Editing a minibinder against Translin-associated protein X homolog

The target was the Translin-associated protein X homolog of Schizosaccharomyces pombe.

Target sequence: MEEEFLSFKNFLQEDQDKREKIIRLSREITIQSKRMIFLLHQTSSSDGFPLPKDFDRTSIFEKKIHKELESLKRELAGLNADKFSSACTHGLQEYVEAVTFKFWLQTGTLLSCKDSSFRISINFIDYVLGVCDMTGEIMRFLVTNGSKFSVQQLTQQVKFLRGLHKNCSEIEHLPSKVKSELQQKLSVMENSISKVEGICYSKILREADKRYLNLEVDTATPPEEKRLRST

Starting binder sequence: MIEERLEKFLESAKEYSEEEKEIIIRVFEREYGLSPELKEILKELLSADEDDIKEALKILRRLR

Folding the sequences together gives this model.
Amino acid sequence: MEEEFLSFKNFLQEDQDKREKIIRLSREITIQSKRMIFLLHQTSSSDGFPLPKDFDRTSIFEKKIHKELESLKRELAGLNADKFSSACTHGLQEYVEAVTFKFWLQTGTLLSCKDSSFRISINFIDYVLGVCDMTGEIMRFLVTNGSKFSVQQLTQQVKFLRGLHKNCSEIEHLPSKVKSELQQKLSVMENSISKVEGICYSKILREADKRYLNLEVDTATPPEEKRLRST
Amino acid sequence: MIEERLEKFLESAKEYSEEEKEIIIRVFEREYGLSPELKEILKELLSADEDDIKEALKILRRLR
Repeated sequence: MEEEFLSFKNFLQEDQDKREKIIRLSREITIQSKRMIFLLHQTSSSDGFPLPKDFDRTSIFEKKIHKELESLKRELAGLNADKFSSACTHGLQEYVEAVTFKFWLQTGTLLSCKDSSFRISINFIDYVLGVCDMTGEIMRFLVTNGSKFSVQQLTQQVKFLRGLHKNCSEIEHLPSKVKSELQQKLSVMENSISKVEGICYSKILREADKRYLNLEVDTATPPEEKRLRST
Repeated sequence: MIEERLEKFLESAKEYSEEEKEIIIRVFEREYGLSPELKEILKELLSADEDDIKEALKILRRLR
């Protein structure tokens, strides 16, 4: 009787020790992923777009993340992945955000959740939520660097972002907590897309204004006082 | 105003890609609070042929 209860106590303590280790690994992955994202914004703003395929300035953070992911894989082996998923979901979502943002800077496209670039198996929910957050990084990059993009480039990105929003909004059979979190991220994403659309619209309007002004300059008749639209 | 912006877009309608038209329509809807019916009319105008656009421009220029 007493020996059985001691065995239960030891099992629960080992379980708690493993959970605490997974939480620490997730926090370190989060920190290094945020540092990677910050550096990507700084470097790509000055180095231009697209980011080179052989870009290696984030390698110091990626190496740290990969070591932490190897440790995490060992702790999540077997049935532990399901048991401890809540302890590392935040770190894995930030990792997805960092890796997919780098890939988008290099290619203008979405890195597949099945791609070998992911150094750990990413569950569908963590991938989707991380990609939703990554679209905020896309919006931030496009707004900050808007003068460097053509209307065609911006319309292509609006189409890409609207497609992601639609695909995520059509996901069914989610647990209610996850569905609520996704709906909140989709609302933030809609605001992000609206900002990119606004930048694109302002460029379209300025190009229309330029065509109008050039036509008036080419005429022999002095133009009347005209109202130009402000953005 | 809305009439001036619409006039400028209709004058350049043939220059816009389908993706550009979609953005114009969504931003217009958002900025001016277009009803679903007015949104569809705008969509049809931006894709209309030259003769229909000329008639629409005549109507717009008559609106004070």

Every structure and outcome here was computed, and no binding was ever measured.

The first candidate carried Glu4Lys, in the binder's first helix, and predicted binding was essentially unchanged. The glutamate had made no lasting contact, and the lysine only grazed the target's Tyr212. Reversing a charge so far out on the rim apparently mattered little, and the starting design remained the incumbent, the design to beat.

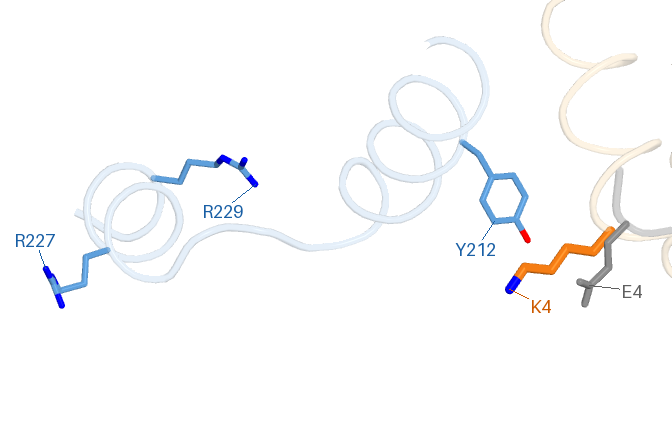
Glu4Lys is shown with the old side chain in gray, the new one in orange, and target residues Tyr212, Arg227 and Arg229 in blue. In every panel, a dashed line is a polar contact in that particular model; the text follows the consensus of the predictions, so the two can differ.

With Val27Phe, in the second helix, the modelled interface deteriorated. The valine had rested against the target's Glu197 and Tyr201, whereas the phenylalanine version could not be placed with confidence. A likely reading is that the ring was too large for a spot suited to a small branched side chain. Valine stayed.

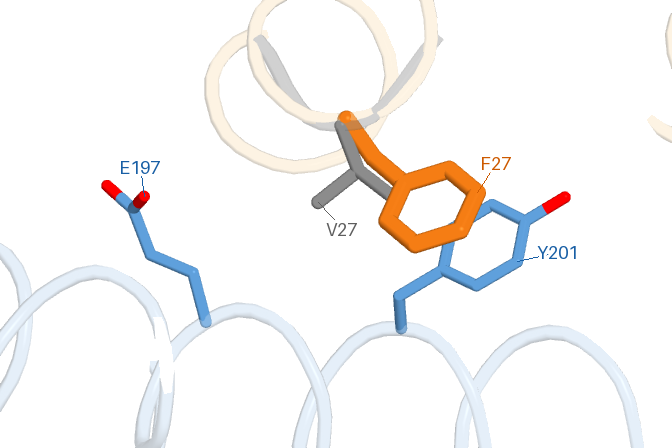
Val27Phe is shown with target residues Glu197 and Tyr201.

Ile24Tyr, on the same helix, gave a slight predicted loss and was set aside. The tyrosine kept the isoleucine's contact with target Ile204 and also reached Tyr201, but the binder shifted. Its Glu15 and Tyr16 found new partners, while its Phe9 came away from target Tyr201 and Leu205, and its Glu20 from Ile204. Making room for the ring seems to have cost more than it returned.

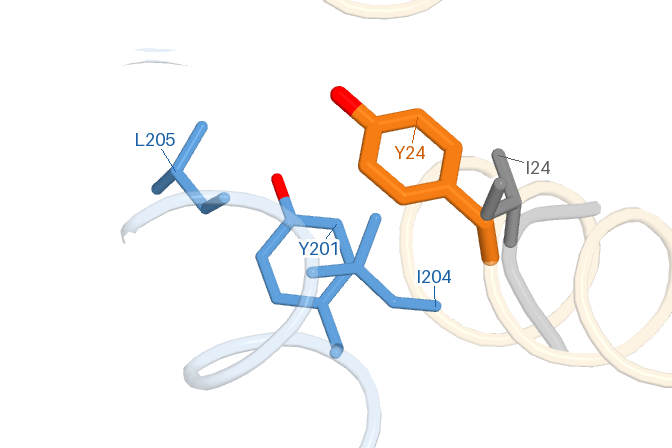
Ile24Tyr appears beside the target's Tyr201, Ile204 and Leu205.

Arg30Tyr was inferior by the score. Farther along the second helix, the arginine had lain against target Ser194 and formed a salt bridge with Glu197, despite the nearby positive charge of target Arg162. With tyrosine, the model settled on no reliable arrangement. The missing charge pair is a plausible cause, and arginine was retained.

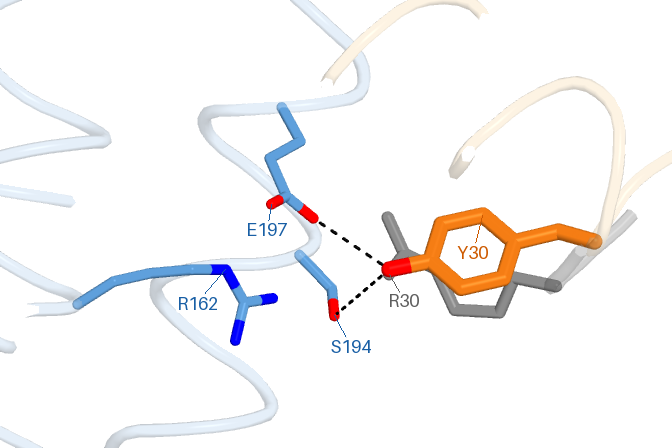
Arg30Tyr is drawn with target residues Arg162, Ser194 and Glu197.

For Glu19Tyr, near the start of that helix, the predicted effect was negative. The glutamate had formed a salt bridge with target Lys159, and with a neutral aromatic ring there the binder's placement became uncertain. Either lost charge or added bulk could have been responsible. The edit was dropped.

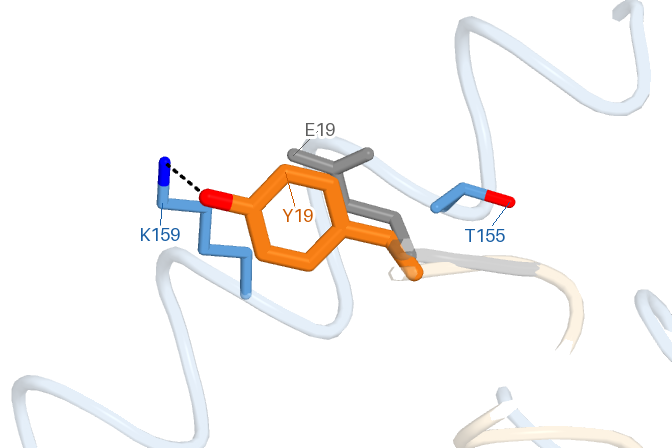
Glu19Tyr is shown with the target's Thr155 and Lys159.

Glu19Asp came out about level with the incumbent and was not adopted. The shorter acid gave up the salt bridge and only brushed target Thr155 and Lys159. That suggests the bridge itself was dispensable, and that the tyrosine had suffered from its size or from removing the negative charge altogether.

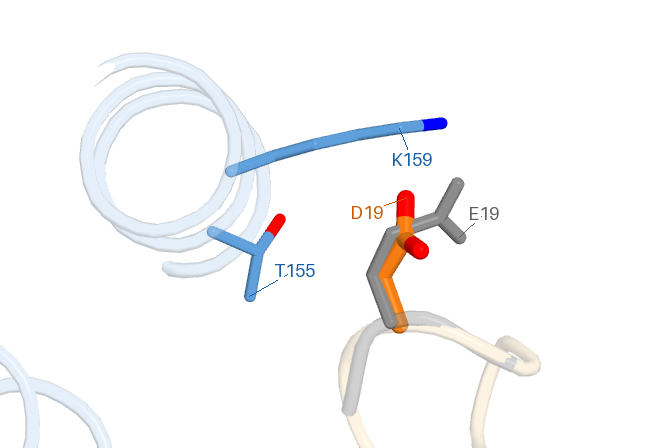
Glu19Asp is shown with the target's Thr155 and Lys159.

Back in the first helix, Arg5Glu produced a large predicted gain. The arginine had leaned on target Leu205, and the glutamate kept that contact while adding a hydrogen bond to Tyr201. Elsewhere, binder Tyr16 gained a hydrogen bond to target Arg211, and binder Ile24 reached Tyr201. A carboxylate is a good partner for a tyrosine hydroxyl, but Arg5 had also bonded to Tyr201 in the Glu4Lys candidate without benefit, so the charge or the overall seating probably mattered too. This candidate became the incumbent.

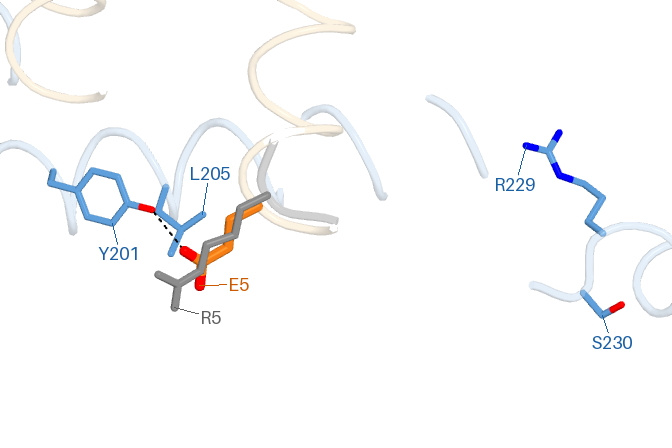
Arg5Glu appears with target residues Tyr201, Leu205, Arg229 and Ser230.

Glu31Lys, late in the second helix, made no appreciable difference to the score. The glutamate had had no stable partner, and the lysine merely skimmed target Tyr201. Contacts along the binder's first helix came and went, and the incumbent stood.

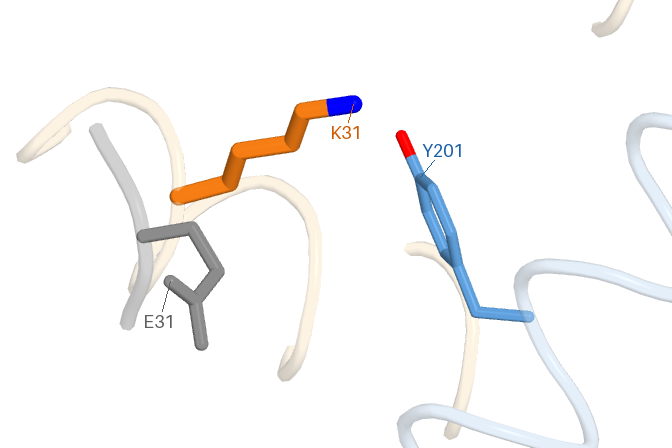
Glu31Lys is drawn beside the target's Tyr201.

Predicted binding was weaker with Lys8Ile. This first-helix lysine had paired with target Asp209 and lain against Tyr212, whereas isoleucine turned to target Leu205 and Ala208. The binder's Glu4 and Glu5 gained salt bridges to target Arg229, but its Glu15 and Tyr16 lost contacts with Arg211. The new interactions apparently did not repay the old ones, and the candidate was discarded.

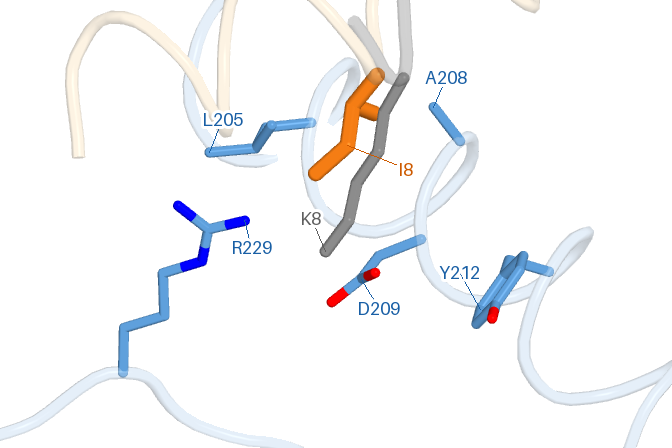
Lys8Ile is shown among target residues Leu205, Ala208, Asp209, Tyr212 and Arg229.

Arg64His, at the binder's C-terminus, brought a predicted loss and was not kept. Neither side chain held a steady contact with the target. Distant contacts changed, including loss of the hydrogen bond from binder Tyr16 to target Arg211, but nothing at the edited position explains the result.

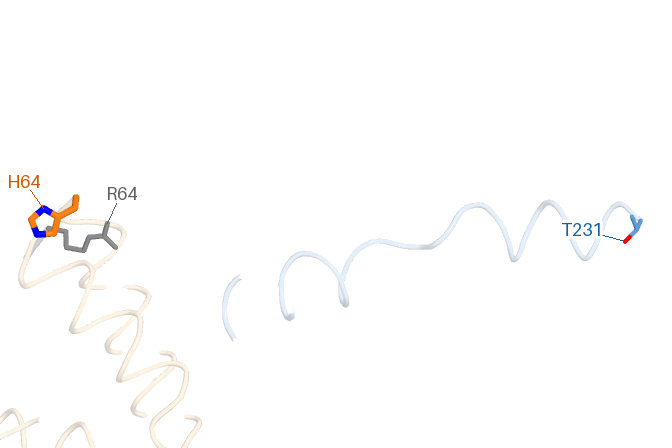
Arg64His appears with the target's Thr231.

The modelled interface deteriorated with Glu5Met. Methionine made only glancing contact with target Tyr201 and Leu205, and the hydrogen bond to Tyr201 disappeared, as did the contacts that binder Tyr16 and Ile24 had gained alongside Glu5. Glutamate stayed, having outperformed both a positive and a nonpolar side chain, which points to a preference for the carboxylate.

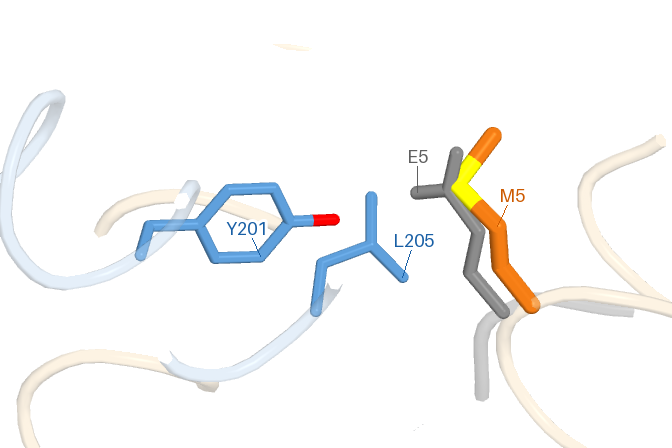
Glu5Met is drawn with target residues Tyr201 and Leu205.

The next candidate, Lys8Ile/Glu20Gln/Tyr32His/Lys43Arg, was slightly superior by the score. Ile8 exchanged the lysine's salt bridge and its contact with target Tyr212 for packing against Leu205, Ala208 and Asp209. In the second helix, Gln20 kept the glutamate's contacts with target Val151 and Ile204 and added Thr155. Binder positions 32 and 43, in the second and third helices, had no lasting target contact before or after. A neutral amide may suit the largely nonpolar patch around position 20 better than an acid, but no edit can be credited individually, and Lys8Ile alone had been unfavorable. All four passed into the new incumbent.

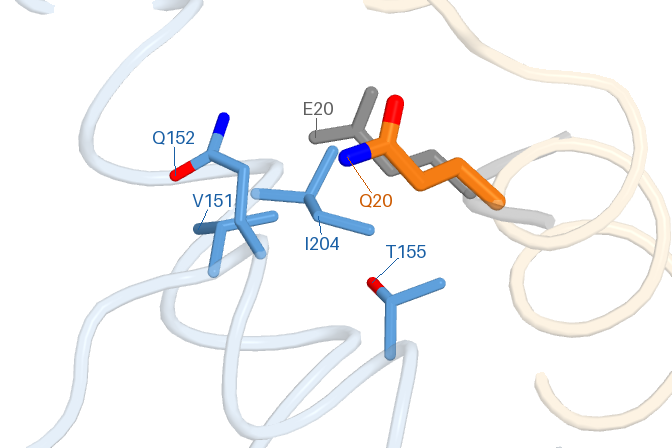
Glu20Gln is shown with the target's Val151, Gln152, Thr155 and Ile204.

Glu15Trp, at the end of the first helix, had a negative predicted effect and was rejected. The glutamate had just reached target Arg211, while tryptophan spread across Arg211, Thr221, Pro222 and Pro223. However, binder Phe9 lost target Ile204, binder Phe28 lost Tyr201, and binder Glu19 ended up near the like charge of target Glu225. Contact with the target's tail may have come at the expense of the central fit.

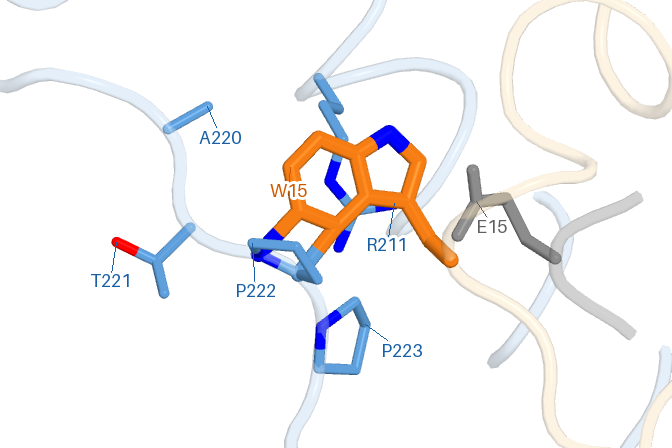
Glu15Trp appears with target residues Arg211, Thr221, Pro222 and Pro223.

Arg26Asp weakened predicted binding. In the middle of the second helix, the arginine had formed a salt bridge with target Glu197 while lying against Arg162. Aspartate instead put a negative charge beside Glu197, probably turning attraction into repulsion. The arginine stayed, and as at position 30, its pairing with the acid seemed to outweigh its closeness to Arg162.

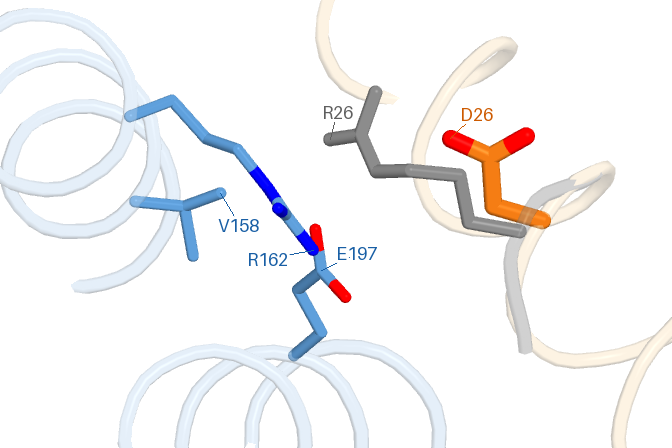
Arg26Asp is drawn with the target's Val158, Arg162 and Glu197.

Glu31Lys was then tried on the current incumbent, and it gave a slight predicted gain. Both side chains only brushed target Tyr201, so the contacts do not explain the difference. The edit was carried forward, although its earlier neutral result suggests a small effect that depended on the surrounding sequence.

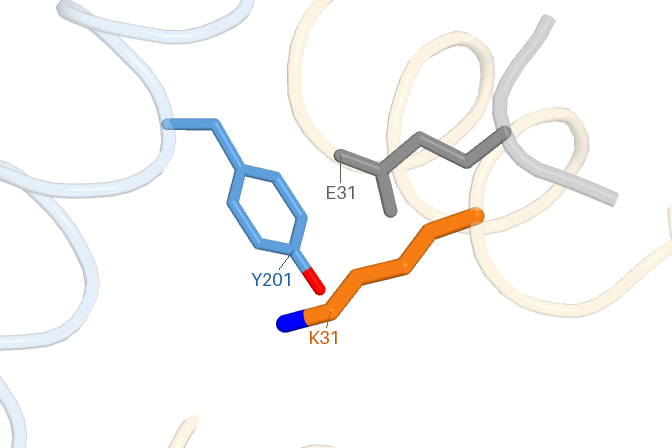
Glu31Lys is shown with target residue Tyr201.

With Phe9Ile, in the first helix, the modelled interface improved slightly. Isoleucine kept the ring's contacts with target Tyr201 and Leu205 but gave up Ile204. The binder's Glu5 and Ile24 now packed against Tyr201 as its Phe28 withdrew, and its Glu15 settled against target Arg211. The smaller hydrophobic side chain may have let its neighbors sit closer. This candidate took over as the incumbent.

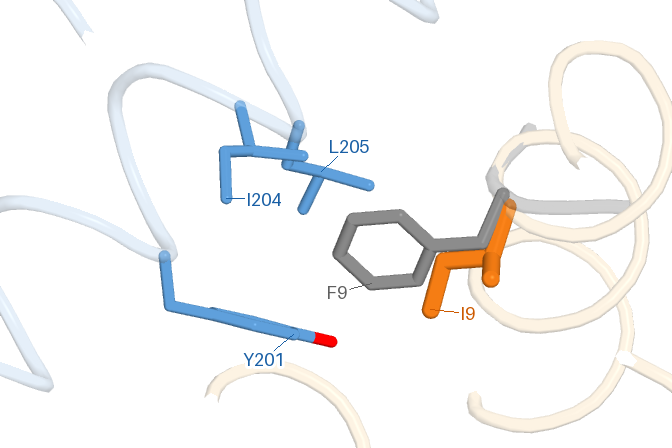
Phe9Ile appears beside target residues Tyr201, Ile204 and Leu205.

Ser12Ala left predicted binding about where it was. This first-helix serine had hydrogen-bonded to target Arg211, and alanine, lacking the hydroxyl, made only faint contact with Ala208 and Arg211. Either that bond was worth little, or new contacts from binder Glu7 and Ile8 to target Tyr212 offset it. Serine remained.

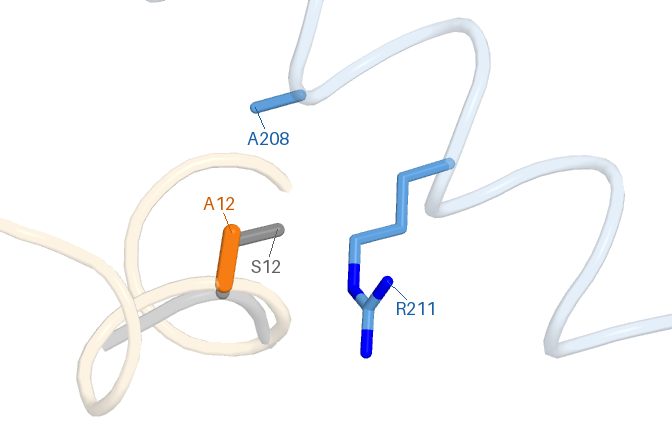
Ser12Ala is drawn with the target's Ala208 and Arg211.

The predicted effect of Met1Trp, at the binder's N-terminus, was neutral. Neither residue engaged the target consistently, so the large ring apparently had nothing to pack against, and polar contacts gained elsewhere brought no net advantage. The incumbent was unchanged.

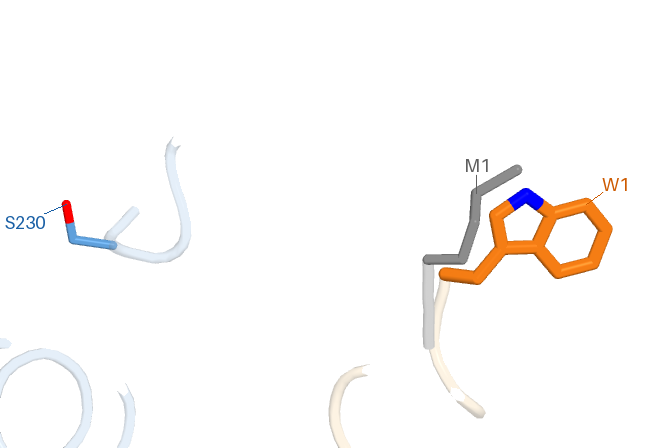
Met1Trp is shown with the target's Ser230.

The best design overall carried Arg5Glu/Lys8Ile/Phe9Ile/Glu20Gln/Glu31Lys/Tyr32His/Lys43Arg. It was far superior to the start by the score, and its interface was predicted with confidence.

Final binder sequence: MIEEELEIILESAKEYSEEQKEIIIRVFERKHGLSPELKEILRELLSADEDDIKEALKILRRLR

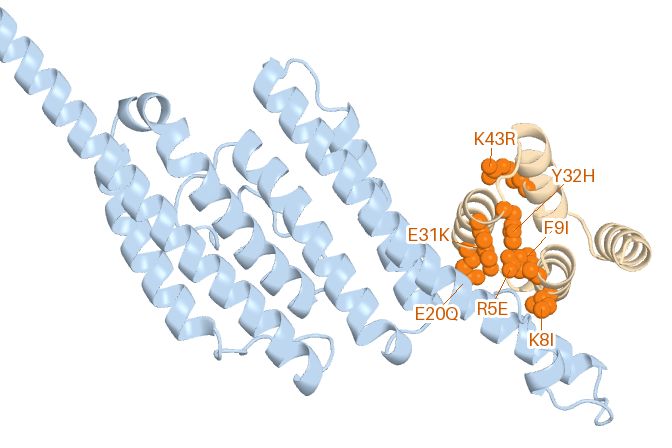
The whole final complex is shown with the target in pale blue, the binder in pale orange, and the side chains that differ from the start as orange spheres.

Taken together, the predictions favored a binder that laid two helices over the target's Tyr201, Ile204 and Leu205. The clearest preference was for glutamate at binder position 5, hydrogen-bonded to Tyr201. Compact hydrophobic side chains filled the center, with the binder's Ile9, Ile24 and Val27 gathered around that tyrosine. Binder Ile23, which was never varied, covered target Thr155, Val158, Glu197 and Cys200. The binder's Ile8 and Gln20 extended the packing, although they were favored only as part of a group of edits.

Around this center, the predictions favored arginine at binder positions 26 and 30, facing target Glu197, and an acid of either length at position 19, near target Lys159. The tested edits at binder positions 1, 4 and 12 mattered little. They disfavored an acid at position 26 and aromatic rings at positions 15, 19, 27 and 30, and more mildly at 24, even where a ring reached more of the target. On this surface, matched charges and side chains of modest size in the center generally fared better than added bulk.